Interviewer: The target is a bacterial UDP binding domain-containing protein, with this sequence: VQLTVEALGGSAYKRNITVLGAAFKPHSDDVRDSPALDAAVRLHGLGAWVTVTDPAALDNARKRHPQLNYVNDLDEALCRADAVLVVTEWDQYRRELDPVHAASLTTGKVVVDGRNCLDSAAWRQAGWDYY

The starting design is a 94-residue minibinder: GRLALLLAEDELENFKSNAKYYVKEVIEGKGKELDEDELDYIEWSIDNFAFRAKRLKPEEKKELKKRFKRILEDIEKESPEFAKQIKEAVEEVL

Predicted complex (target, then binder):
Amino acid sequence: VQLTVEALGGSAYKRNITVLGAAFKPHSDDVRDSPALDAAVRLHGLGAWVTVTDPAALDNARKRHPQLNYVNDLDEALCRADAVLVVTEWDQYRRELDPVHAASLTTGKVVVDGRNCLDSAAWRQAGWDYY
Amino acid sequence: GRLALLLAEDELENFKSNAKYYVKEVIEGKGKELDEDELDYIEWSIDNFAFRAKRLKPEEKKELKKRFKRILEDIEKESPEFAKQIKEAVEEVL
């Protein structure tokens, strides 16, 4: 959370933040003790406008944290984001998400890789501030 | 198309969930009205629904606005105070 705030220039207040992942781990819909959702809730508490996406766990995440926004479609979740935070290492984020394509959707070019699962060189080459 | 409908339904569920949360945790739990930041957030949720609804076919838009109205009626029964605070944002969608 603090790294995301710093990457946005010191404030997450009313910034659009897209969180990639809600499940505790890939191939699961389990959100119990999820660091992904903990991060999303903390950012929301700082006044951020948080959208969460996950291929399996959104129904469970919404039940547990009804104050967050959830969008199933990855491309639409990325639209208008000021920062992208990767917190569950799904293959669709680590292997299939093209950083050039993502850059065409977002407003900002800040990506915080909470799982060290992205190709940092590729993301930087596409213009992202990679953390 | 079908994606537009799914997105509008996501945003409607987001609004419903957000509203229930603020009624439960702030109005009922803390016994106070929503502050400016909390209102801005719920208005953002309403605006997201309105944005997605613009792209729907007329019959889909009519159906989803009916669901939105039903959610508002349920919320007003539970918390007239919350319904009063969001009245202007809701009227912009209708």

Where do they meet?

Designer: The binder's first helix lies along target R62, the loop at P66 and Q67, and the stretch from N69 to E76. Its second helix faces target Y13, K14, H44 and W49, and also reaches E76. All structures and binding effects here are computer predictions, not measurements. Each mutant is compared with the baseline, the best design so far.

Interviewer: Is the interaction likely to be reinforced by N to I at position 14?

Designer: No, it is likely undermined, and severely. Binder N14, in the first helix, hydrogen bonds to target R62 and the Y70 backbone while resting against N69 and Y70. Isoleucine's side chain cannot make those bonds, which may be why the mutant has no reliable placement.

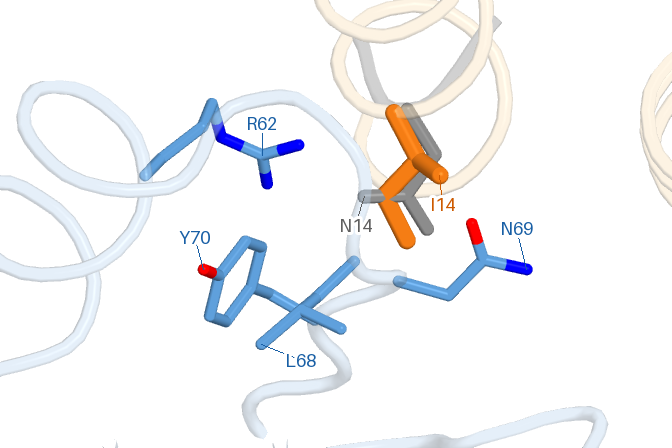
N to I at position 14, overlaid on the baseline pose near R62, N69 and Y70, with the old side chain gray, the new one orange and target residues blue. These views use one predicted model apiece and draw its polar contacts as dashes; the text goes by what most predictions agree on, which may be fewer bonds.

Interviewer: Does D to E at position 10 strengthen the binder's hold?

Designer: Yes, predicted binding strengthens. This first-helix residue keeps its hydrogen bond to the target's N72 backbone and now also lies against Y70 and V71. The extra methylene seems to add contact while preserving the acidic tip. E10 joins the baseline.

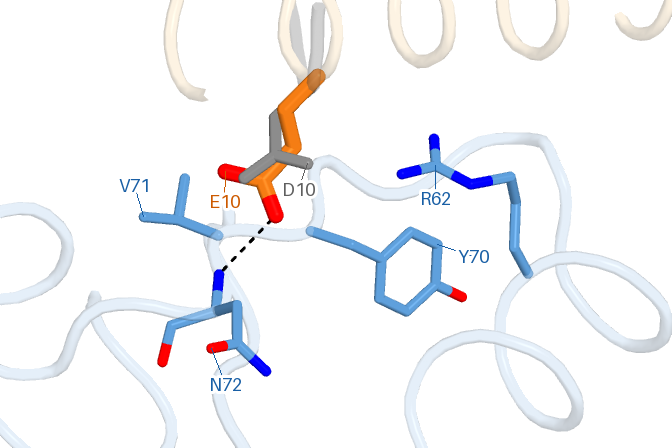
D to E at position 10, with target Y70, V71 and N72.

Interviewer: Does E to M at position 10 improve recognition?

Designer: No, predicted recognition worsens sharply, and the pose becomes uncertain. Methionine is long enough to reach target Y70 and V71, but it is a poor substitute for the carboxylate that bonds to the N72 backbone. Length alone appears insufficient.

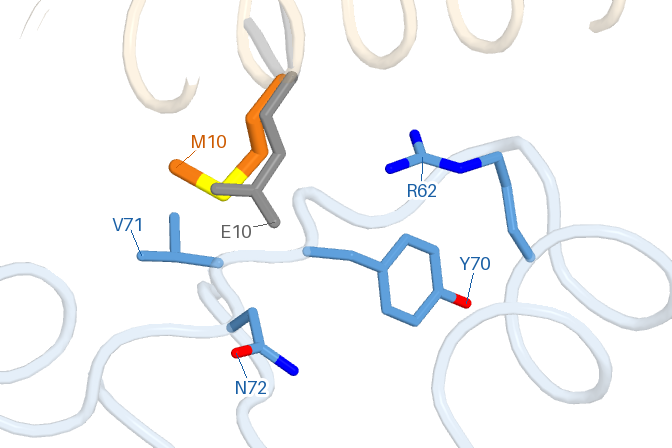
E to M at position 10, overlaid on the baseline pose beside target Y70, V71 and N72.

Interviewer: Are E to V at position 10, E to G at 11 and Y to H at 21 likely to reinforce the interaction?

Designer: No, they likely undermine it badly, leaving no dependable pose. Valine cannot make binder E10's hydrogen bond. E11 only grazes target N69 and V71, but glycine could loosen the first helix, and histidine offers a smaller ring than Y21 to target P66 and Q67. Their effects cannot be separated.

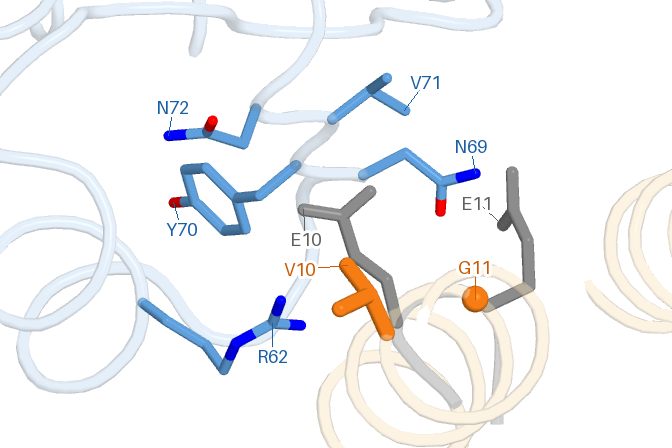
E to V at position 10 and E to G at 11, overlaid on the baseline pose near target N69 through N72.

Interviewer: Do L to N at position 7, E to R at 10 and E to K at 13 strengthen the hold?

Designer: No, predicted binding gets weaker. Binder N7 still meets target E76, but R10 merely touches N72, losing the hydrogen bond and the contact with Y70 and V71. Binder K13 puts a positive charge beside target R62, and binder N18 loses hydrogen bonds to the backbone from P66 to L68. Any of these could contribute.

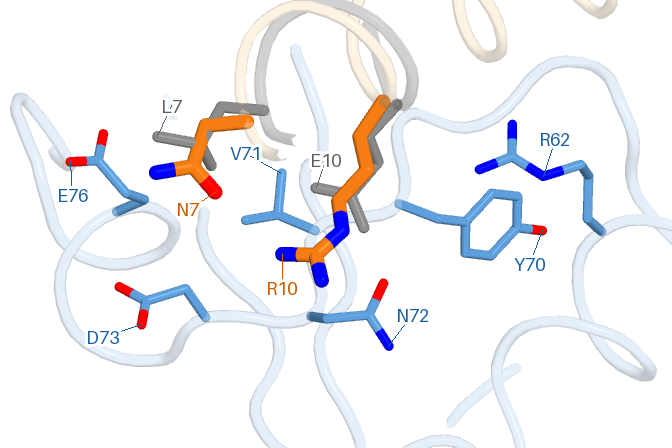
E to R at position 10 and L to N at 7, with target Y70, V71, N72 and E76.

Interviewer: Do E to Q at position 11, N to G at 14 and F to Q at 51 improve recognition?

Designer: No, predicted recognition is far worse, with no trustworthy pose. Binder E11 hardly meets the target, and F51, in the second helix, only brushes target R80. Glycine removes the whole bonding side chain of binder N14, making it my main suspect, though it is not isolated here.

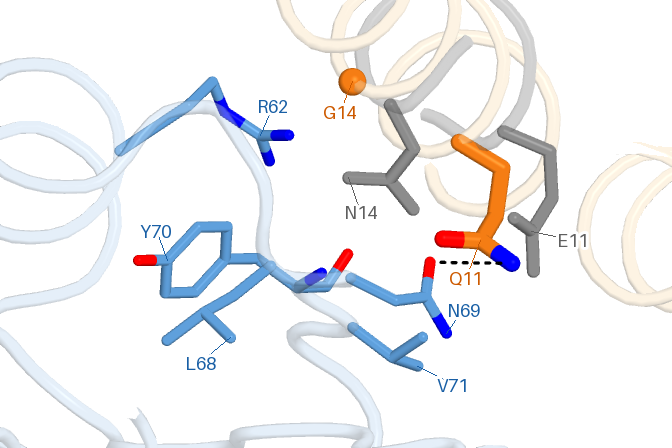
N to G at position 14 and E to Q at 11, with target R62, N69, Y70 and V71.

Interviewer: Is F to L at position 51 likely to reinforce the interaction?

Designer: No, it is likely left as is. Leucine skims target R80 just as phenylalanine does, so the ring seems to contribute little at this edge. The baseline keeps F51.

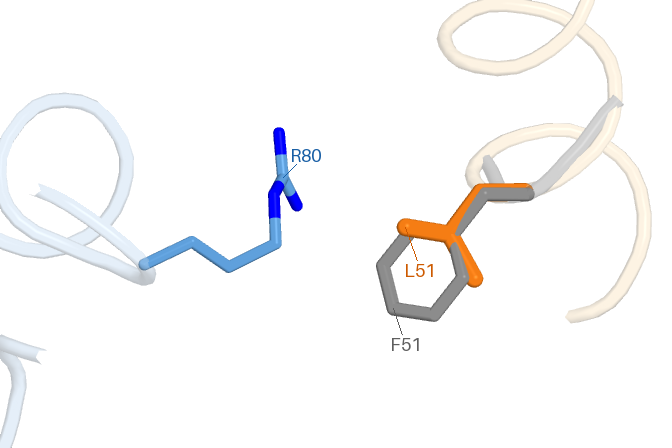
F to L at position 51, with target R80.

Interviewer: Does E to K at position 13, alone, strengthen the hold?

Designer: No, predicted binding stays roughly where it is. Both side chains rest against target R62, and lysine's like charge carries no evident cost. Charge seems to matter little here, which points toward positions 7 and 10 for the earlier triple mutant's decline. The baseline is unchanged.

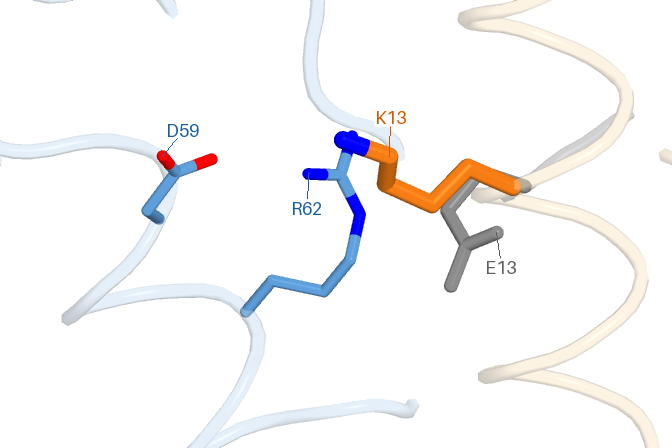
E to K at position 13, with target D59 and R62.

Interviewer: Do E to L at position 13, D to F at 37 and S to G at 45 improve recognition?

Designer: Yes, predicted recognition improves. Binder L13 keeps the contact with target R62. In the second helix, F37 gives up aspartate's hydrogen bond to target Y13 but spreads across Y13, L46 and G47, while G45 comes just within reach of target N69. Binder E36 and D40 gain hydrogen bonds to Y13, and binder Y22 gains one to target H44. The ring's broader contact plausibly helps, but the credit is shared, and all three substitutions enter the baseline.

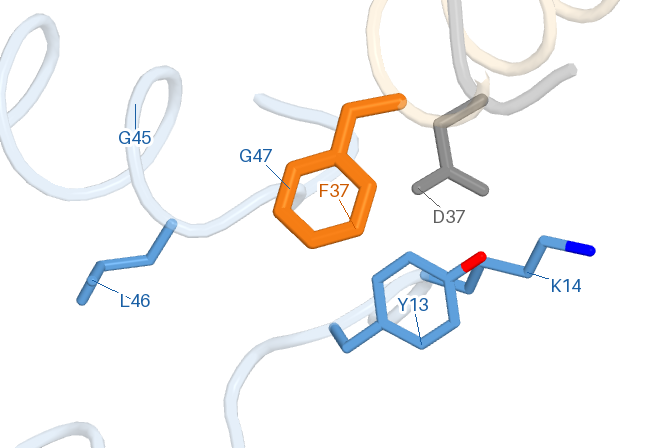
D to F at position 37, with target Y13, L46 and G47.

Interviewer: Is S to D at position 17 likely to reinforce the interaction?

Designer: No, it is likely undermined substantially. Binder S17, in the first helix, sits against target R62 and P66. Aspartate keeps both contacts and adds a salt bridge to R62, yet the backbone-to-backbone hydrogen bond between binder N18 and P66 disappears. A larger, charged group may fit this spot poorly.

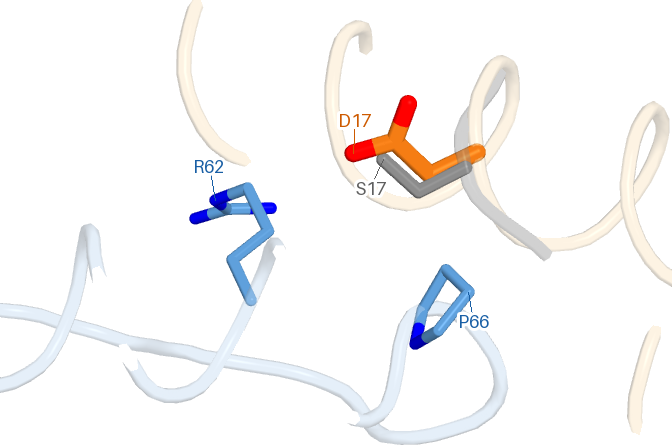
S to D at position 17, with target R62 and P66.

Interviewer: Does Y to Q at position 41 strengthen the hold?

Designer: Yes, predicted binding strengthens. In the baseline, this second-helix tyrosine contacts target H44, W49 and N69 and bonds to the V50 and N69 backbone. Glutamine keeps the H44 contact and bonds to the A48 backbone instead. Binder N14 gains a hydrogen bond to N69, while binder E36 loses its bond to target Y13. Perhaps the slimmer side chain lets its neighbours settle better. Q41 is carried forward.

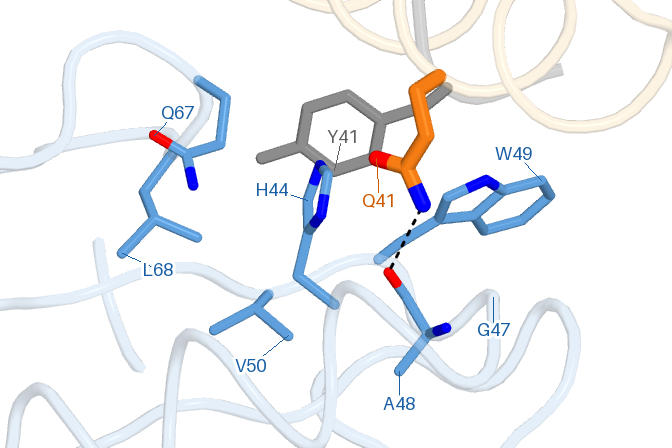
Y to Q at position 41, with target H44, A48, W49 and V50.

Interviewer: Do L to M at position 7, E to Y at 11 and N to S at 14 improve recognition?

Designer: No, predicted recognition worsens greatly. Binder M7 adds contact with target D73, and Y11 reaches target W49, N69 and V71. Binder S14 still bonds to R62 and N69, but loses asparagine's snug fit and its bond to the Y70 backbone. Binder N18 also loses its bond to target L68. The added contacts apparently cannot compensate, though no single substitution can be blamed.

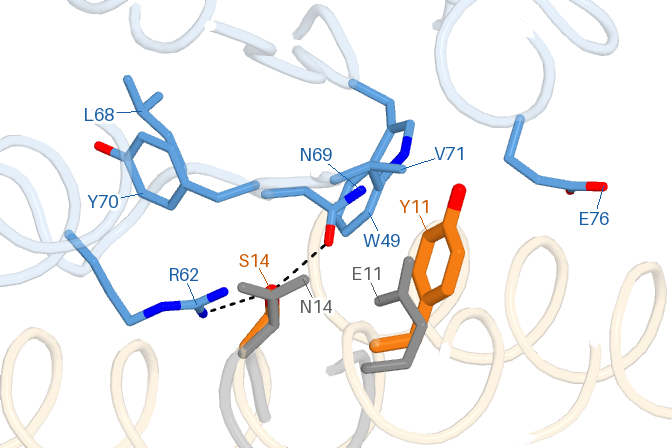
N to S at position 14 and E to Y at 11, with target W49, R62, N69, Y70 and V71.

Interviewer: Is W to M at position 44 likely to reinforce the interaction?

Designer: No, it is likely undermined heavily. From the second helix, binder W44 covers target W49, V50 and N69. Methionine reaches only W49, and binder N14 loses its bond to N69. The broad, rigid ring probably fills this surface in a way a flexible chain cannot.

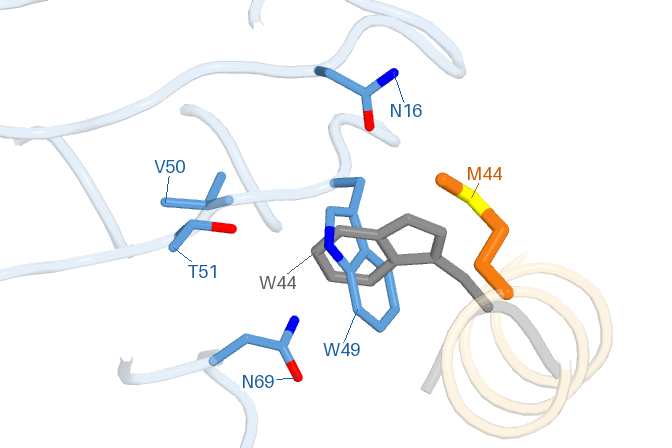
W to M at position 44, with target W49, V50 and N69.

Interviewer: Does Y to F at position 22 strengthen the hold?

Designer: No, predicted binding gets much weaker. In this baseline, binder Y22 of the first helix only grazes target H44. Without the hydroxyl there is no lasting contact, the binder shifts, and its L13 and Q41 come away from target R62 and H44. The hydroxyl may help set the pose, but so faint a contact hardly explains so large a loss.

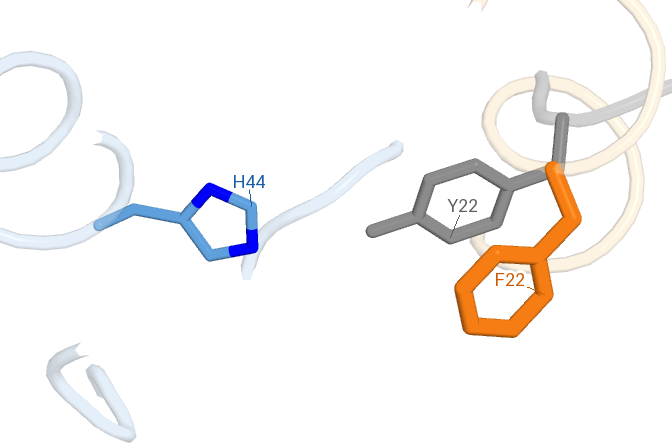
Y to F at position 22, with target H44.

Interviewer: Do L to K at position 3, S to D at 17 and Y to W at 21 improve recognition?

Designer: No, predicted recognition worsens. Binder K3 and D17 form salt bridges with target D73 and R62, and W21 reaches target H44 as well as P66 and Q67. However, binder L13 and N14 lose their contact and hydrogen bond with R62, and Q41 leaves H44. The new contacts may come at the expense of established ones.

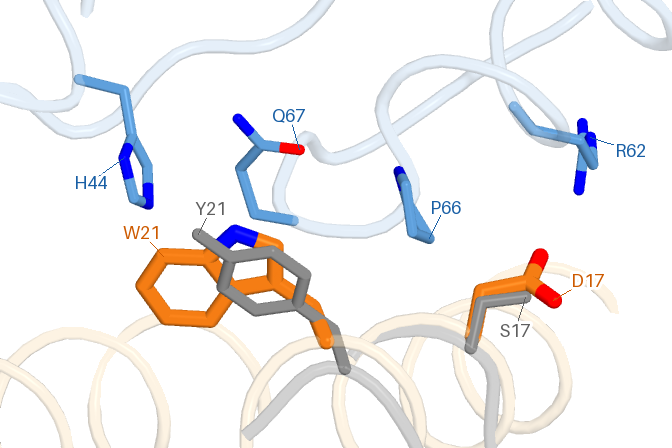
Y to W at position 21 and S to D at 17, with target H44, R62, P66 and Q67.

Interviewer: Is S to D at position 17, alone on the current baseline, likely to reinforce the interaction?

Designer: No, it is likely undermined. Aspartate touches target R62 and P66 as serine does, this time without a salt bridge, and binder F37 replaces Q41 against target H44. Those changes explain little, but aspartate fares worse on both baselines, suggesting that the small, neutral serine fits better.

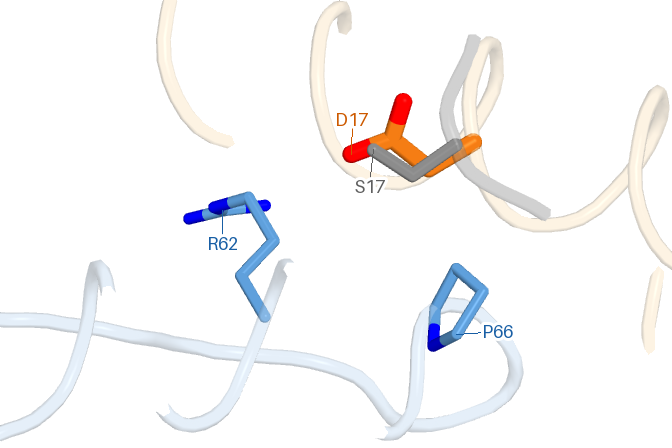
S to D at position 17, with target R62 and P66.

Interviewer: Do Y to L at position 21, F to G at 37 and F to Q at 51 strengthen the hold?

Designer: No, predicted binding gets far weaker, and no convincing pose emerges. The binder loses one ring from target P66 and Q67 and another from target Y13. These probably matter more than the peripheral F51, although this mutant cannot separate them.

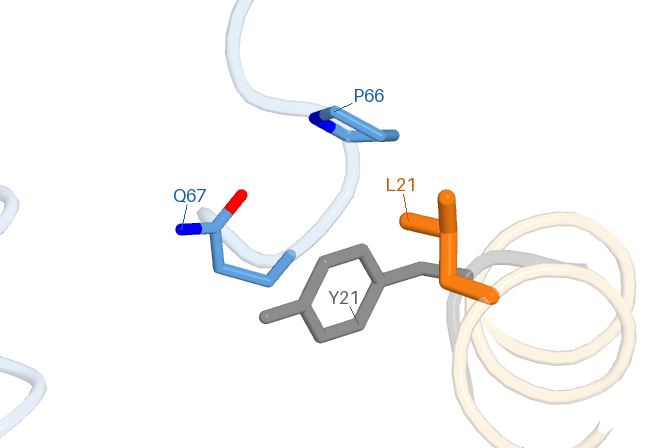
Y to L at position 21, overlaid on the baseline pose beside target P66 and Q67.

Interviewer: Do S to D at position 17, N to M at 18 and F to R at 51 improve recognition?

Designer: No, predicted recognition deteriorates sharply, leaving the placement unresolved. Binder N18 bonds to the target backbone at P66, Q67 and L68, and methionine lacks its amide. R51 might also repel target R80. Since D17 is unfavourable by itself, the other two substitutions' share is unclear.

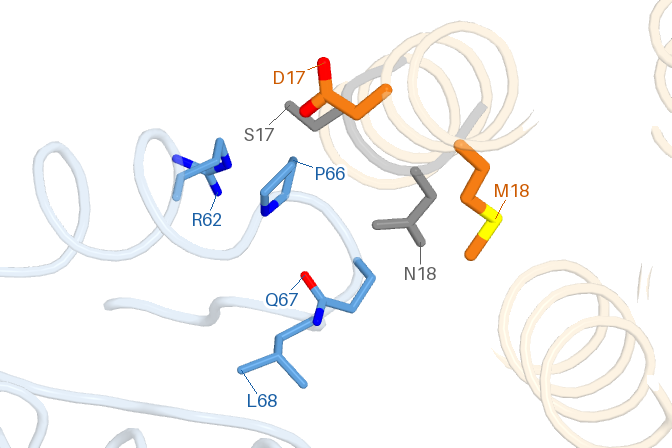
N to M at position 18 and S to D at 17, overlaid on the baseline pose near target R62, P66, Q67 and L68.

Interviewer: Which design comes out best overall?

Designer: The one combining D to E at position 10, E to L at 13, D to F at 37, Y to Q at 41 and S to G at 45. It has a confidently modelled interface and is predicted to bind far better than the starting design: GRLALLLAEEELLNFKSNAKYYVKEVIEGKGKELDEFELDQIEWGIDNFAFRAKRLKPEEKKELKKRFKRILEDIEKESPEFAKQIKEAVEEVL

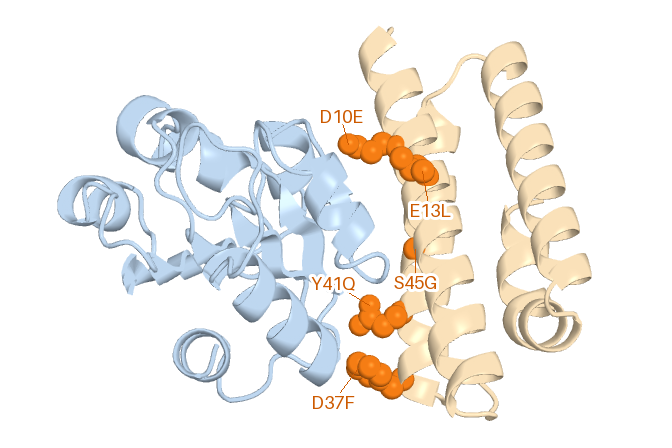
The final complex, with the target pale blue, the binder pale orange and side chains that differ from the start as orange spheres.

Interviewer: What does this target want from a binder?

Designer: The predictions favor polar side chains that reach its exposed backbone: binder E10 to target N72, N14 to Y70, N18 to the P66 loop and Q41 to A48. They favor a broad ring at binder position 44, over target W49, V50 and N69, a small serine at 17 and tyrosine at 22. Binder Y21 against P66 and F37 against target Y13 also look useful, though neither is changed alone. Binder D40 and R52 supply salt bridges to target K14 and E76, their importance untested. Position 13 tolerates either charge, and 51 accepts leucine.

They argue against hydrophobic replacements at binder positions 10 and 14, aspartate at 17, shrinking W44 and removing Y22's hydroxyl. An added salt bridge or extra contact is no assurance of better predicted binding, especially when existing hydrogen bonds are lost.